Mutating an antibody against an Acrochaetiaceae single-stranded DNA binding protein

The target is a single-stranded DNA binding protein from Acrochaetiaceae: MNFCFLTAQIATWPEKYISKKGKLFTHFFIRVPNPKKGNPFFYIHASARQETALQLINWYARGDYILLEGHLRLNMSANRNYHLELNILRESPLVLEL

The starting antibody Fv, numbered sequentially along each chain, is: VH: QVQLQESGPGLVKPSETLSLTCAVSGYSIGVGTRWGWIRQPPGKGLEWIGSISYHGSAKYNPSLKSRVTISVDTSKNQFSLKLSSVTAADTAVYYCAGLNVIFAAIDNWGQGTLVTVSS VL: QSVLTQPPSVSAAPGQKVTISCSGSSSDFEDLLVSWYQQLPGTAPKLLIYDNNKRASGIPDRFSGSKSGTSATLGITGLQTGDEADYYCGTDDSNFRYVFGGGTKLEIK

The two are predicted to dock like this:
């Protein structure tokens, strides 16, 4: 089983992308608190496909709190820098409670 | 260190196509940055032309959209500008730039290249 | 149609403080992230402030940013003659379209 549940804030607008085969995707960044550092957040690159992408593009905005279920993985860039990626399977709106 | 270097002709005839290339060094074109072009007519302010993501999603200034094309070539670590049907009003310094999507800010600028449209 | 309005110029003496305003024309300006750029004479712009109020790397703390309602402000204290430049605000929107303000010329006199 490769899945995680993550509460996060949407950090960048979900970008619409159409693949060569006409498949709908979205890409954006989410952020979570990082209380041990001078930077209060760390960032995860997120993506979703088809119906989940459509929901994220149409109904969510930068700054929204969200509950995400998906697969987490490390990707390496050409510069040998690693990035966390979340492939989103399901999304739900999240209202922060005090 | 990220460096951006513009290249292309400094003189373009009216009605022709202005064509510039930006070479990116010290950073691979990928997720997290949009790459774009900004111009500044002599003595005037900055005008955003457009930007493109590494997977080819381009966005353009609505006032220029019918004449502008921005392309990216990740294998060469380069992106480009084509502006068609130029007039004297297109004479400006052209900057290539990197927009950090997390900061929502242009955190890398080329040195700029003057392109003159002869009248 | 996002338009960012800045005063065309401001002036002050060395050692003083100035503020430069940036007013947004659209109703969603409150939700946007504002950046500030310095353009010294004959040079490319450089980033001063991002995310409304965060300083870019290497920018001294006498530069500050704030945003409230439909307006953003760049503050500069302890003015030096080397601060004489053009200053631009900028923001993007949900469609990744970017816009600059008209620019403000700071004169040190």
């Amino acid at each position: 089983m490769n899945f995680c549940f993550l509460t996060a804030q949407i950090a960048t607008w979900p970008e619409k992308y159409i693949s060569k085969k006409g498949k709908l995707f979205t890409h954006f960044f989410i952020r979570v608190p990082n209380p041990k550092k001078g930077n209060p957040f760390f960032y995860i690159h997120a993506s979703a496909r088809q119906e989940t992408a459509l929901q994220l593009i149409n109904w969510y905005a930068r700054g929204d709190y969200i509950l995400l279920e998906g697969h987490l993985r490390l990707n390496m860039s050409a510069n040998r820098n690693y990035h966390l990626e979340l492939n989103i399977l399901r999304e739900s709106p999240l209202v922060l409670e005090l | 260190q990220v460096q951006l270097q513009e290249s292309g002709p400094g003189l373009v005839k009216p009605s022709e196509t202005l064509s510039l290339t930006c070479a990116v060094s010290g950073y691979s074109i990928g997720v997290g940055t949009r790459w774009g072009w900004i111009r500044q007519p002599p003595g005037k302010g900055l005008e955003w032309i457009g930007s493109i993501s590494y997977h080819g999603s381009a966005k353009y200034n609505p006032s220029l959209k019918s004449r502008v094309t921005i392309s990216v070539d990740t294998s060469k670590n380069q992106f480009s500008l084509k502006l068609s049907s130029v007039t004297a009003a297109d004479t400006a310094v052209y900057y290539c730039a990197g927009l950090n999507v997390i900061f929502a800010a242009i955190d890398n600028w080329g040195q700029g290249t003057l392109v003159t449209v002869s009248s | 149609q996002s338009v960012l309005t800045q005063p065309p110029s401001v002036s002050a003496a060395p050692g003083q403080k100035v503020t430069i305003s940036c007013s947004g024309s659209s109703s969603d300006f409150e939700d946007l992230l504002v950046s500030w750029y310095q353009q010294l004479p004959g040079t490319a712009p450089k980033l001063l402030i991002y995310d409304n109020n965060k300083r870019a790397s290497g920018i001294p703390d006498r530069f500050s940013g704030s945003k409230s309602g439909t307006s953003a402000t760049l503050g500069i204290t302890g003015l030096q003659t080397g601060d004489e430049a053009d200053y631009y605000c900028g923001t993007d929107d949900s469609n990744f379209r970017y816009v600059f303000g008209g620019g403000t010329k700071l004169e040190i006199k």

Every structure and binding outcome here is computed, and none is measured.

Is binding gained or reduced with light-chain Leu33Asn and Ser94Leu? Sharply reduced, the prediction says. In the parent sequence, meaning the best design so far, Leu33 rests against target Arg62 and Ser94 against target Trp13. The variant cannot be placed reliably, so lost packing and added bulk are only possible explanations. Neither mutation is kept.

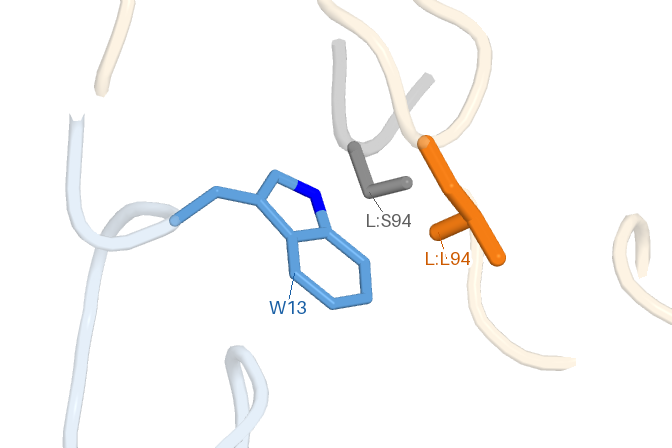
Light-chain Ser94Leu is overlaid on the parent pose near target Trp13, with the old side chain gray, the new one orange and the target blue. These views use one predicted model apiece and draw its polar contacts as dashes; the description keeps to bonds found in a majority of the models.

Are heavy-chain Ser28Pro and His55Asn, with light-chain Asp31Asn, likely to hurt the interaction? Yes, they are predicted to hurt it, and are dropped. His55 lies against target Tyr17 and His27, while the other two positions only graze the target. Losing that ring may matter, but no dependable pose emerges to show it.

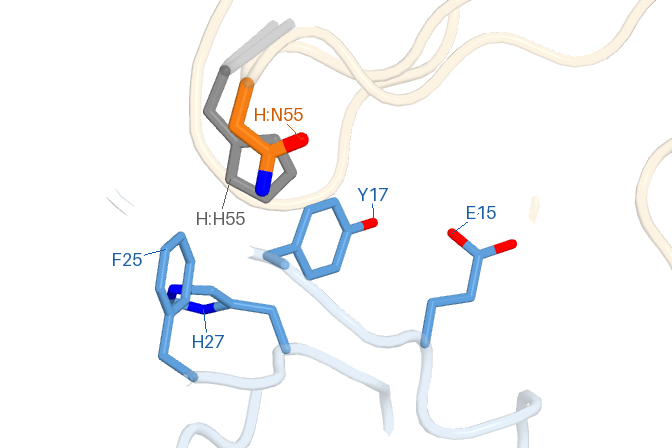
Heavy-chain His55Asn is shown with target Glu15, Tyr17, Phe25 and His27.

Is binding enhanced by heavy-chain Arg34Met with light-chain Asp93Glu? No, predicted binding is greatly diminished, and the parent sequence stays. Arg34 forms a salt bridge with target Glu15, whereas Asp93 just brushes target Trp13. Uncharged methionine cannot keep that bridge, a plausible cause, although the variant's pose is uncertain.

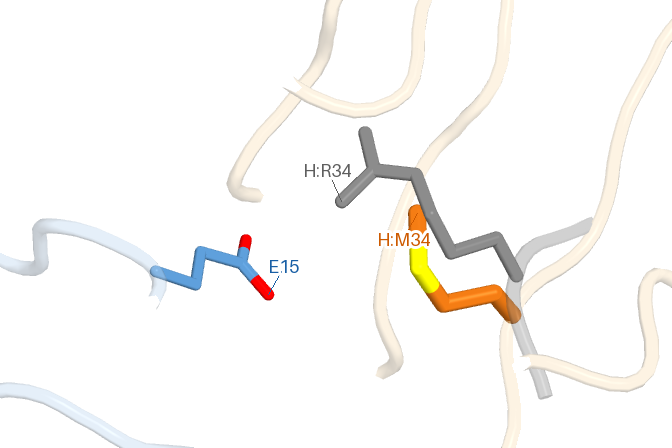
Heavy-chain Arg34Met is overlaid on the parent pose beside target Glu15.

How is binding affected by heavy-chain Ser53Val and light-chain Asp93Met? Very negatively in the prediction, so both are discarded. Ser53 only skims target Glu15, as Asp93 does target Trp13, and the variant has no convincing placement. Such faint contacts do not explain so large a loss.

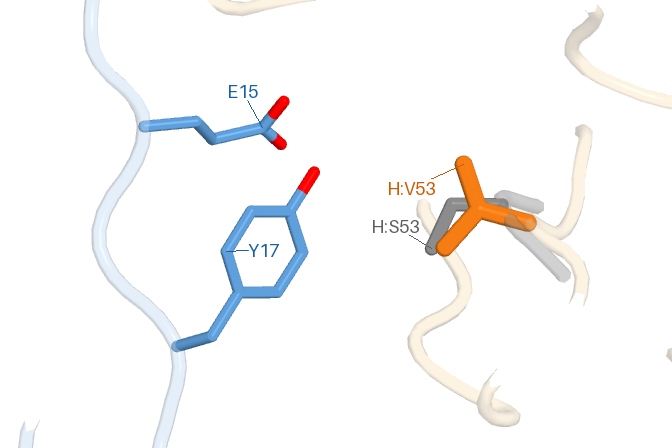
Heavy-chain Ser53Val is shown with target Glu15 and Tyr17.

What is the effect of heavy-chain Tyr27Thr, Val31Leu and Ile102Trp? Strongly unfavourable: modelled binding suffers, and none is kept. Val31 and Ile102 both press on target Phe29, and on target His45 and Tyr43 respectively, while Tyr27 hardly reaches target Asn79. Larger side chains may crowd this aromatic patch, but without a trustworthy pose that remains a guess.

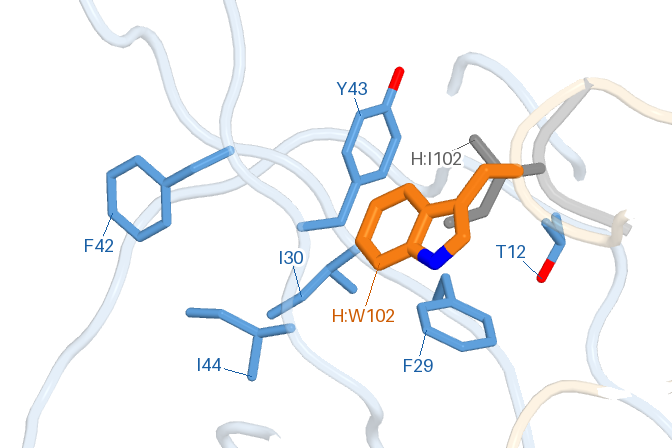
Heavy-chain Ile102Trp is overlaid on the parent pose among target residues including Thr12, Phe29 and Tyr43.

Is binding gained or reduced with heavy-chain Ser28Ala and light-chain Asp31Lys? Gained, by prediction, and this becomes the parent sequence. Both positions start with marginal contacts. Ala28 now sits against target Ala78 and makes a backbone hydrogen bond to target Asn79, and Lys31 makes one to target Arg62. Since these bonds involve backbone, the benefit may come from how the two CDR1 loops settle.

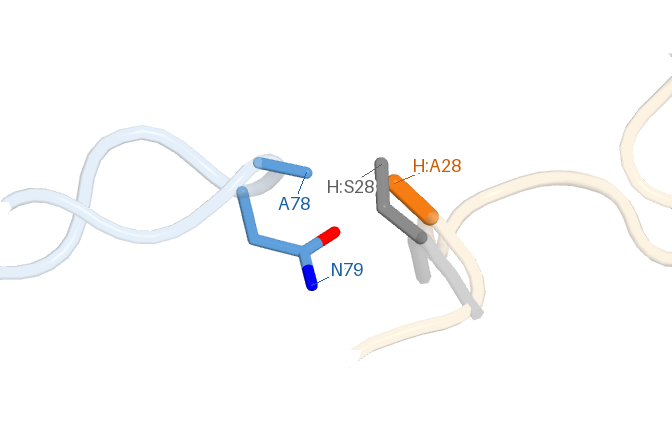
Heavy-chain Ser28Ala is shown with target Ala78 and Asn79.

Are heavy-chain Ser53Phe and His55Ile likely to hurt? Yes, a weaker interaction is expected, so the parent sequence stands. Phe53 gains contact with target His27, but Ile55 keeps only target Tyr17, giving up histidine's packing and hydrogen bond with His27. Heavy-chain Tyr27 and Ala28 also let go of target Asn79, suggesting that the disturbance spreads beyond CDR-H2.

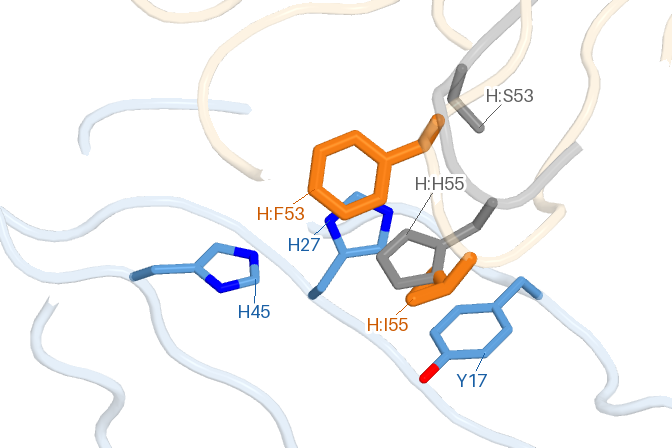
Heavy-chain His55Ile and Ser53Phe are shown with target Tyr17, His27 and His45.

Is binding enhanced by heavy-chain Gly32Glu and His55Phe? Yes, computed binding is enhanced, and both carry forward. Glu32 leans on target Phe29, which glycine scarcely reaches, perhaps using the carbon stem of its side chain. Phe55 loses the hydrogen bond to target His27 but keeps a ring against both it and Tyr17. This step does not separate the two contributions.

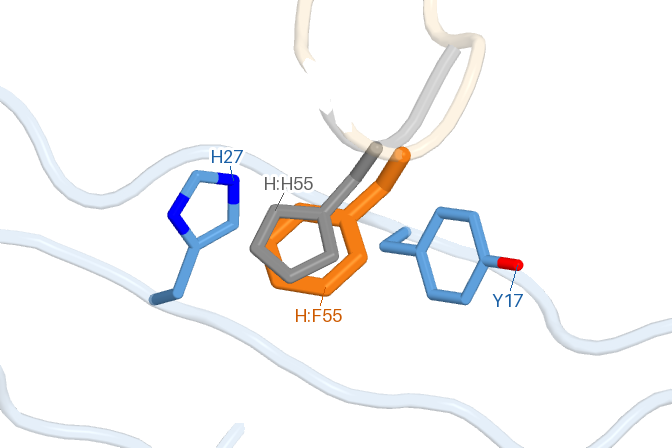
Heavy-chain His55Phe is shown with target Tyr17 and His27.

How is binding affected by heavy-chain Phe55His and light-chain Asn53Ser? It isn't, really, in the prediction, and neither is adopted. His55 meets the same target rings, Tyr17 and His27, and light-chain position 53 has no lasting contact either way. Either ring seems to serve, which hints that heavy-chain Glu32 matters in the previous step.

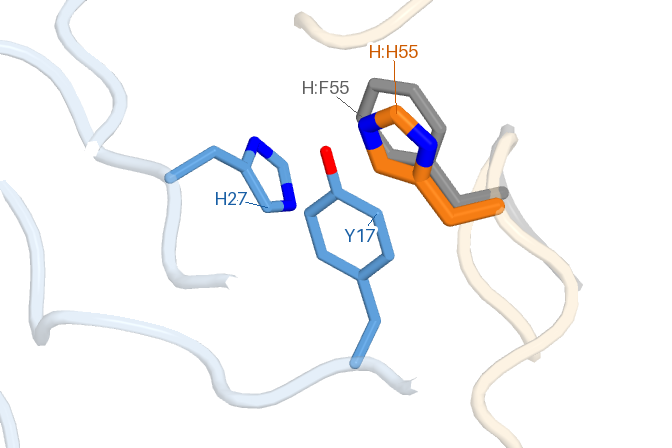
Heavy-chain Phe55His is shown with target Tyr17 and His27.

What is the effect of heavy-chain Arg34Val, Ser53Ala and Val101Thr? Very unfavourable: predicted binding falls steeply, and all are rejected. Positions 34 and 53 lose touch with target Glu15, ending arginine's salt bridge. The more polar Thr101 leaves target Phe29 and only grazes Thr12. The pose shifts, and heavy-chain Val31, Glu32 and Ser57 lose contacts too. Heavy-chain Lys59 picks up a bridge to Glu15, apparently too little to compensate.

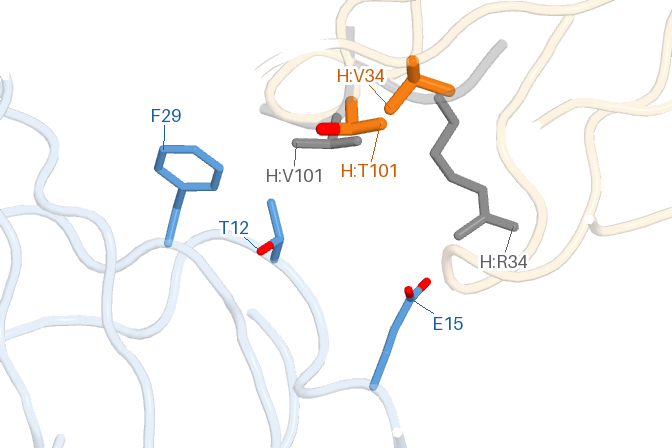
Heavy-chain Val101Thr and Arg34Val are shown with target Thr12, Glu15 and Phe29.

Is binding gained or reduced with heavy-chain Val31Ile and Phe55Tyr? Neither; it is predicted to be about unchanged, and the parent sequence stays. Ile31 keeps target Phe29 and His45 and adds His83, while Tyr55 keeps target Tyr17 and His27. Heavy-chain Glu32 slips off Phe29, so these conservative mutations may simply trade contacts.

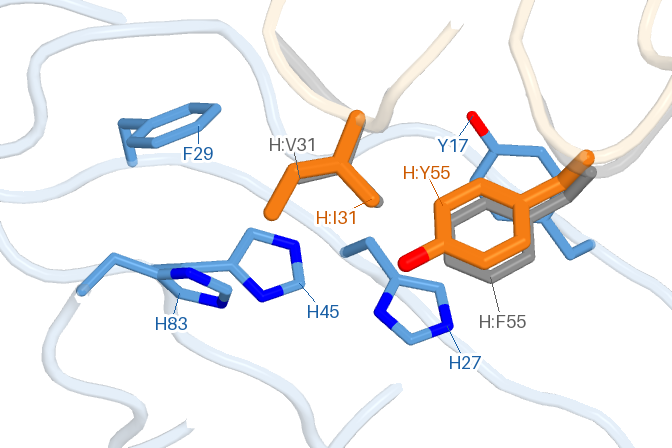
Heavy-chain Phe55Tyr and Val31Ile are shown with target Tyr17, His27, Phe29, His45 and His83.

Is heavy-chain Phe55His, with light-chain Asn53Ser and Asp92Glu, likely to hurt? No, the modelled interaction stays about the same, and none is retained. His55 preserves the ring contacts, and Ser53 remains unengaged. Glu92 gives up aspartate's salt bridge to target Arg62 and merely brushes target Trp13. Heavy-chain Glu32 and Ser57 lose contacts, while light-chain Lys31 regains its backbone hydrogen bond to Arg62, possibly offsetting the losses.

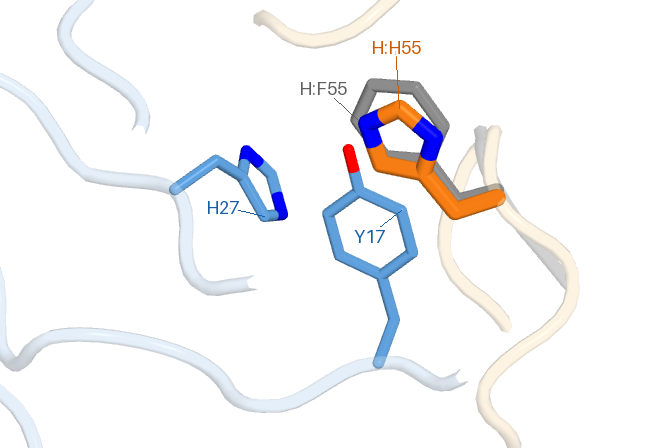
Heavy-chain Phe55His appears beside target Tyr17 and His27.

Is binding enhanced by heavy-chain Tyr27Asn with light-chain Leu33Asp? No, it is predicted to be diminished, and both are dropped. Asn27 loses tyrosine's packing against target Asn79. Asp33 replaces leucine's packing with a salt bridge to target Arg62, but light-chain Asp92 loses its own. The variant seems to sacrifice packing just to move a bridge, and a new contact between heavy-chain Val31 and target His83 does not rescue it.

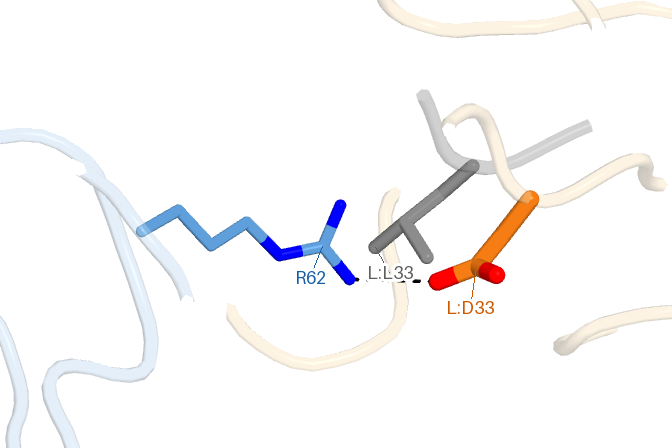
Light-chain Leu33Asp is shown with target Arg62.

How is binding affected by light-chain Asp92Glu and Ser94Asp? Hardly at all, as computed, so the parent sequence remains. Asp94 lies against target Trp13 as serine does. Glu92 abandons the bridge to target Arg62, light-chain Lys31 again makes its backbone bond there, and heavy-chain Glu32 leaves target Phe29. That bridge looks dispensable.

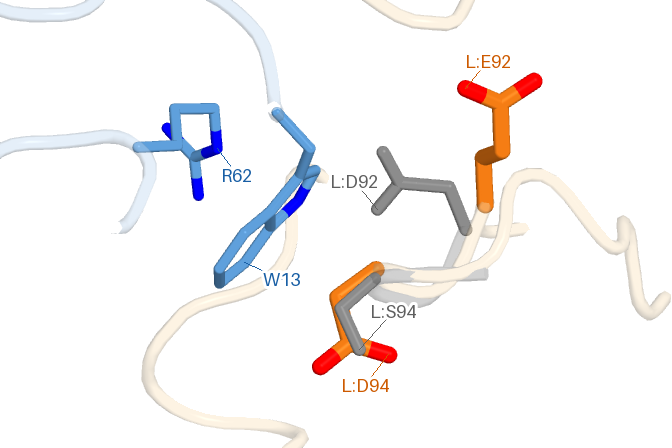
Light-chain Ser94Asp and Asp92Glu are shown with target Trp13 and Arg62.

What is the effect of heavy-chain Phe103Asp with light-chain Glu30Arg and Asp92Tyr? Favourable: predicted binding improves, and all three are kept. Positions 103 and 30 have no persistent target contact before or after, and Tyr92 exchanges the bridge to target Arg62 for a glancing touch on target Trp13. These contacts do not explain the gain.

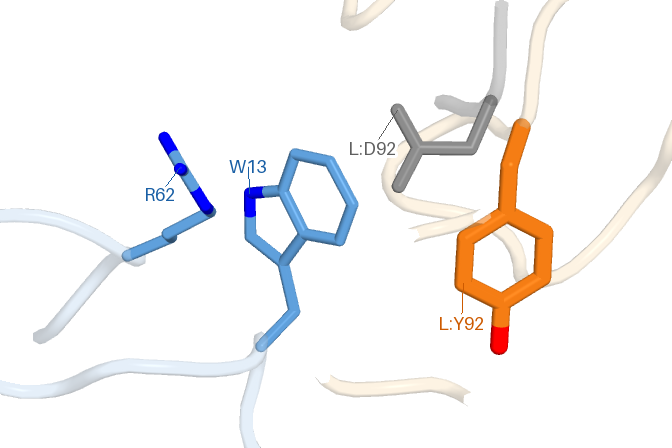
Light-chain Asp92Tyr is shown with target Trp13 and Arg62.

This variant is the best overall, with a confidently modelled interface and far better predicted binding than the start. It carries heavy-chain Ser28Ala, Gly32Glu, His55Phe and Phe103Asp, and light-chain Glu30Arg, Asp31Lys and Asp92Tyr.

Its sequence is: VH: QVQLQESGPGLVKPSETLSLTCAVSGYAIGVETRWGWIRQPPGKGLEWIGSISYFGSAKYNPSLKSRVTISVDTSKNQFSLKLSSVTAADTAVYYCAGLNVIDAAIDNWGQGTLVTVSS VL: QSVLTQPPSVSAAPGQKVTISCSGSSSDFRKLLVSWYQQLPGTAPKLLIYDNNKRASGIPDRFSGSKSGTSATLGITGLQTGDEADYYCGTYDSNFRYVFGGGTKLEIK

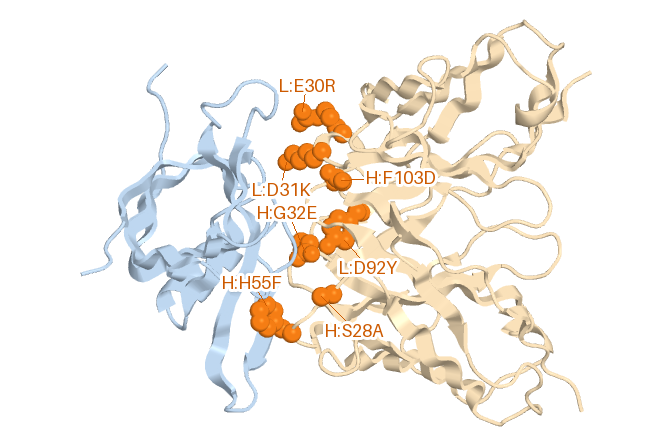
The final complex shows the target in pale blue and the binder in pale orange, with side chains that differ from the start as orange spheres.

The predictions favour a binder that covers the target's aromatic residues and pairs with its Glu15. On the heavy chain, that means positively charged Arg34 and hydrogen-bonding Ser57 at Glu15, and branched hydrophobic residues at 31, 101 and 102 around target Phe29. Heavy-chain position 55 suits a ring against target Tyr17 and His27, whether histidine, phenylalanine or tyrosine. Heavy-chain Tyr27, the small Ala28 and Glu32 hold the target loop at Asn79, with Glu32 also reaching target Phe29 and Tyr82.

Light-chain Leu33 supplies packing against target Arg62, where a salt bridge appears optional, and light-chain Phe96 joins serine or aspartate at 94 in covering target Trp13. Since the mutations come in groups, the warnings are inferences: the predictions disfavour removing heavy-chain Arg34 or the ring at 55, enlarging heavy-chain Ser53 or Ile102, and making light-chain Leu33 polar.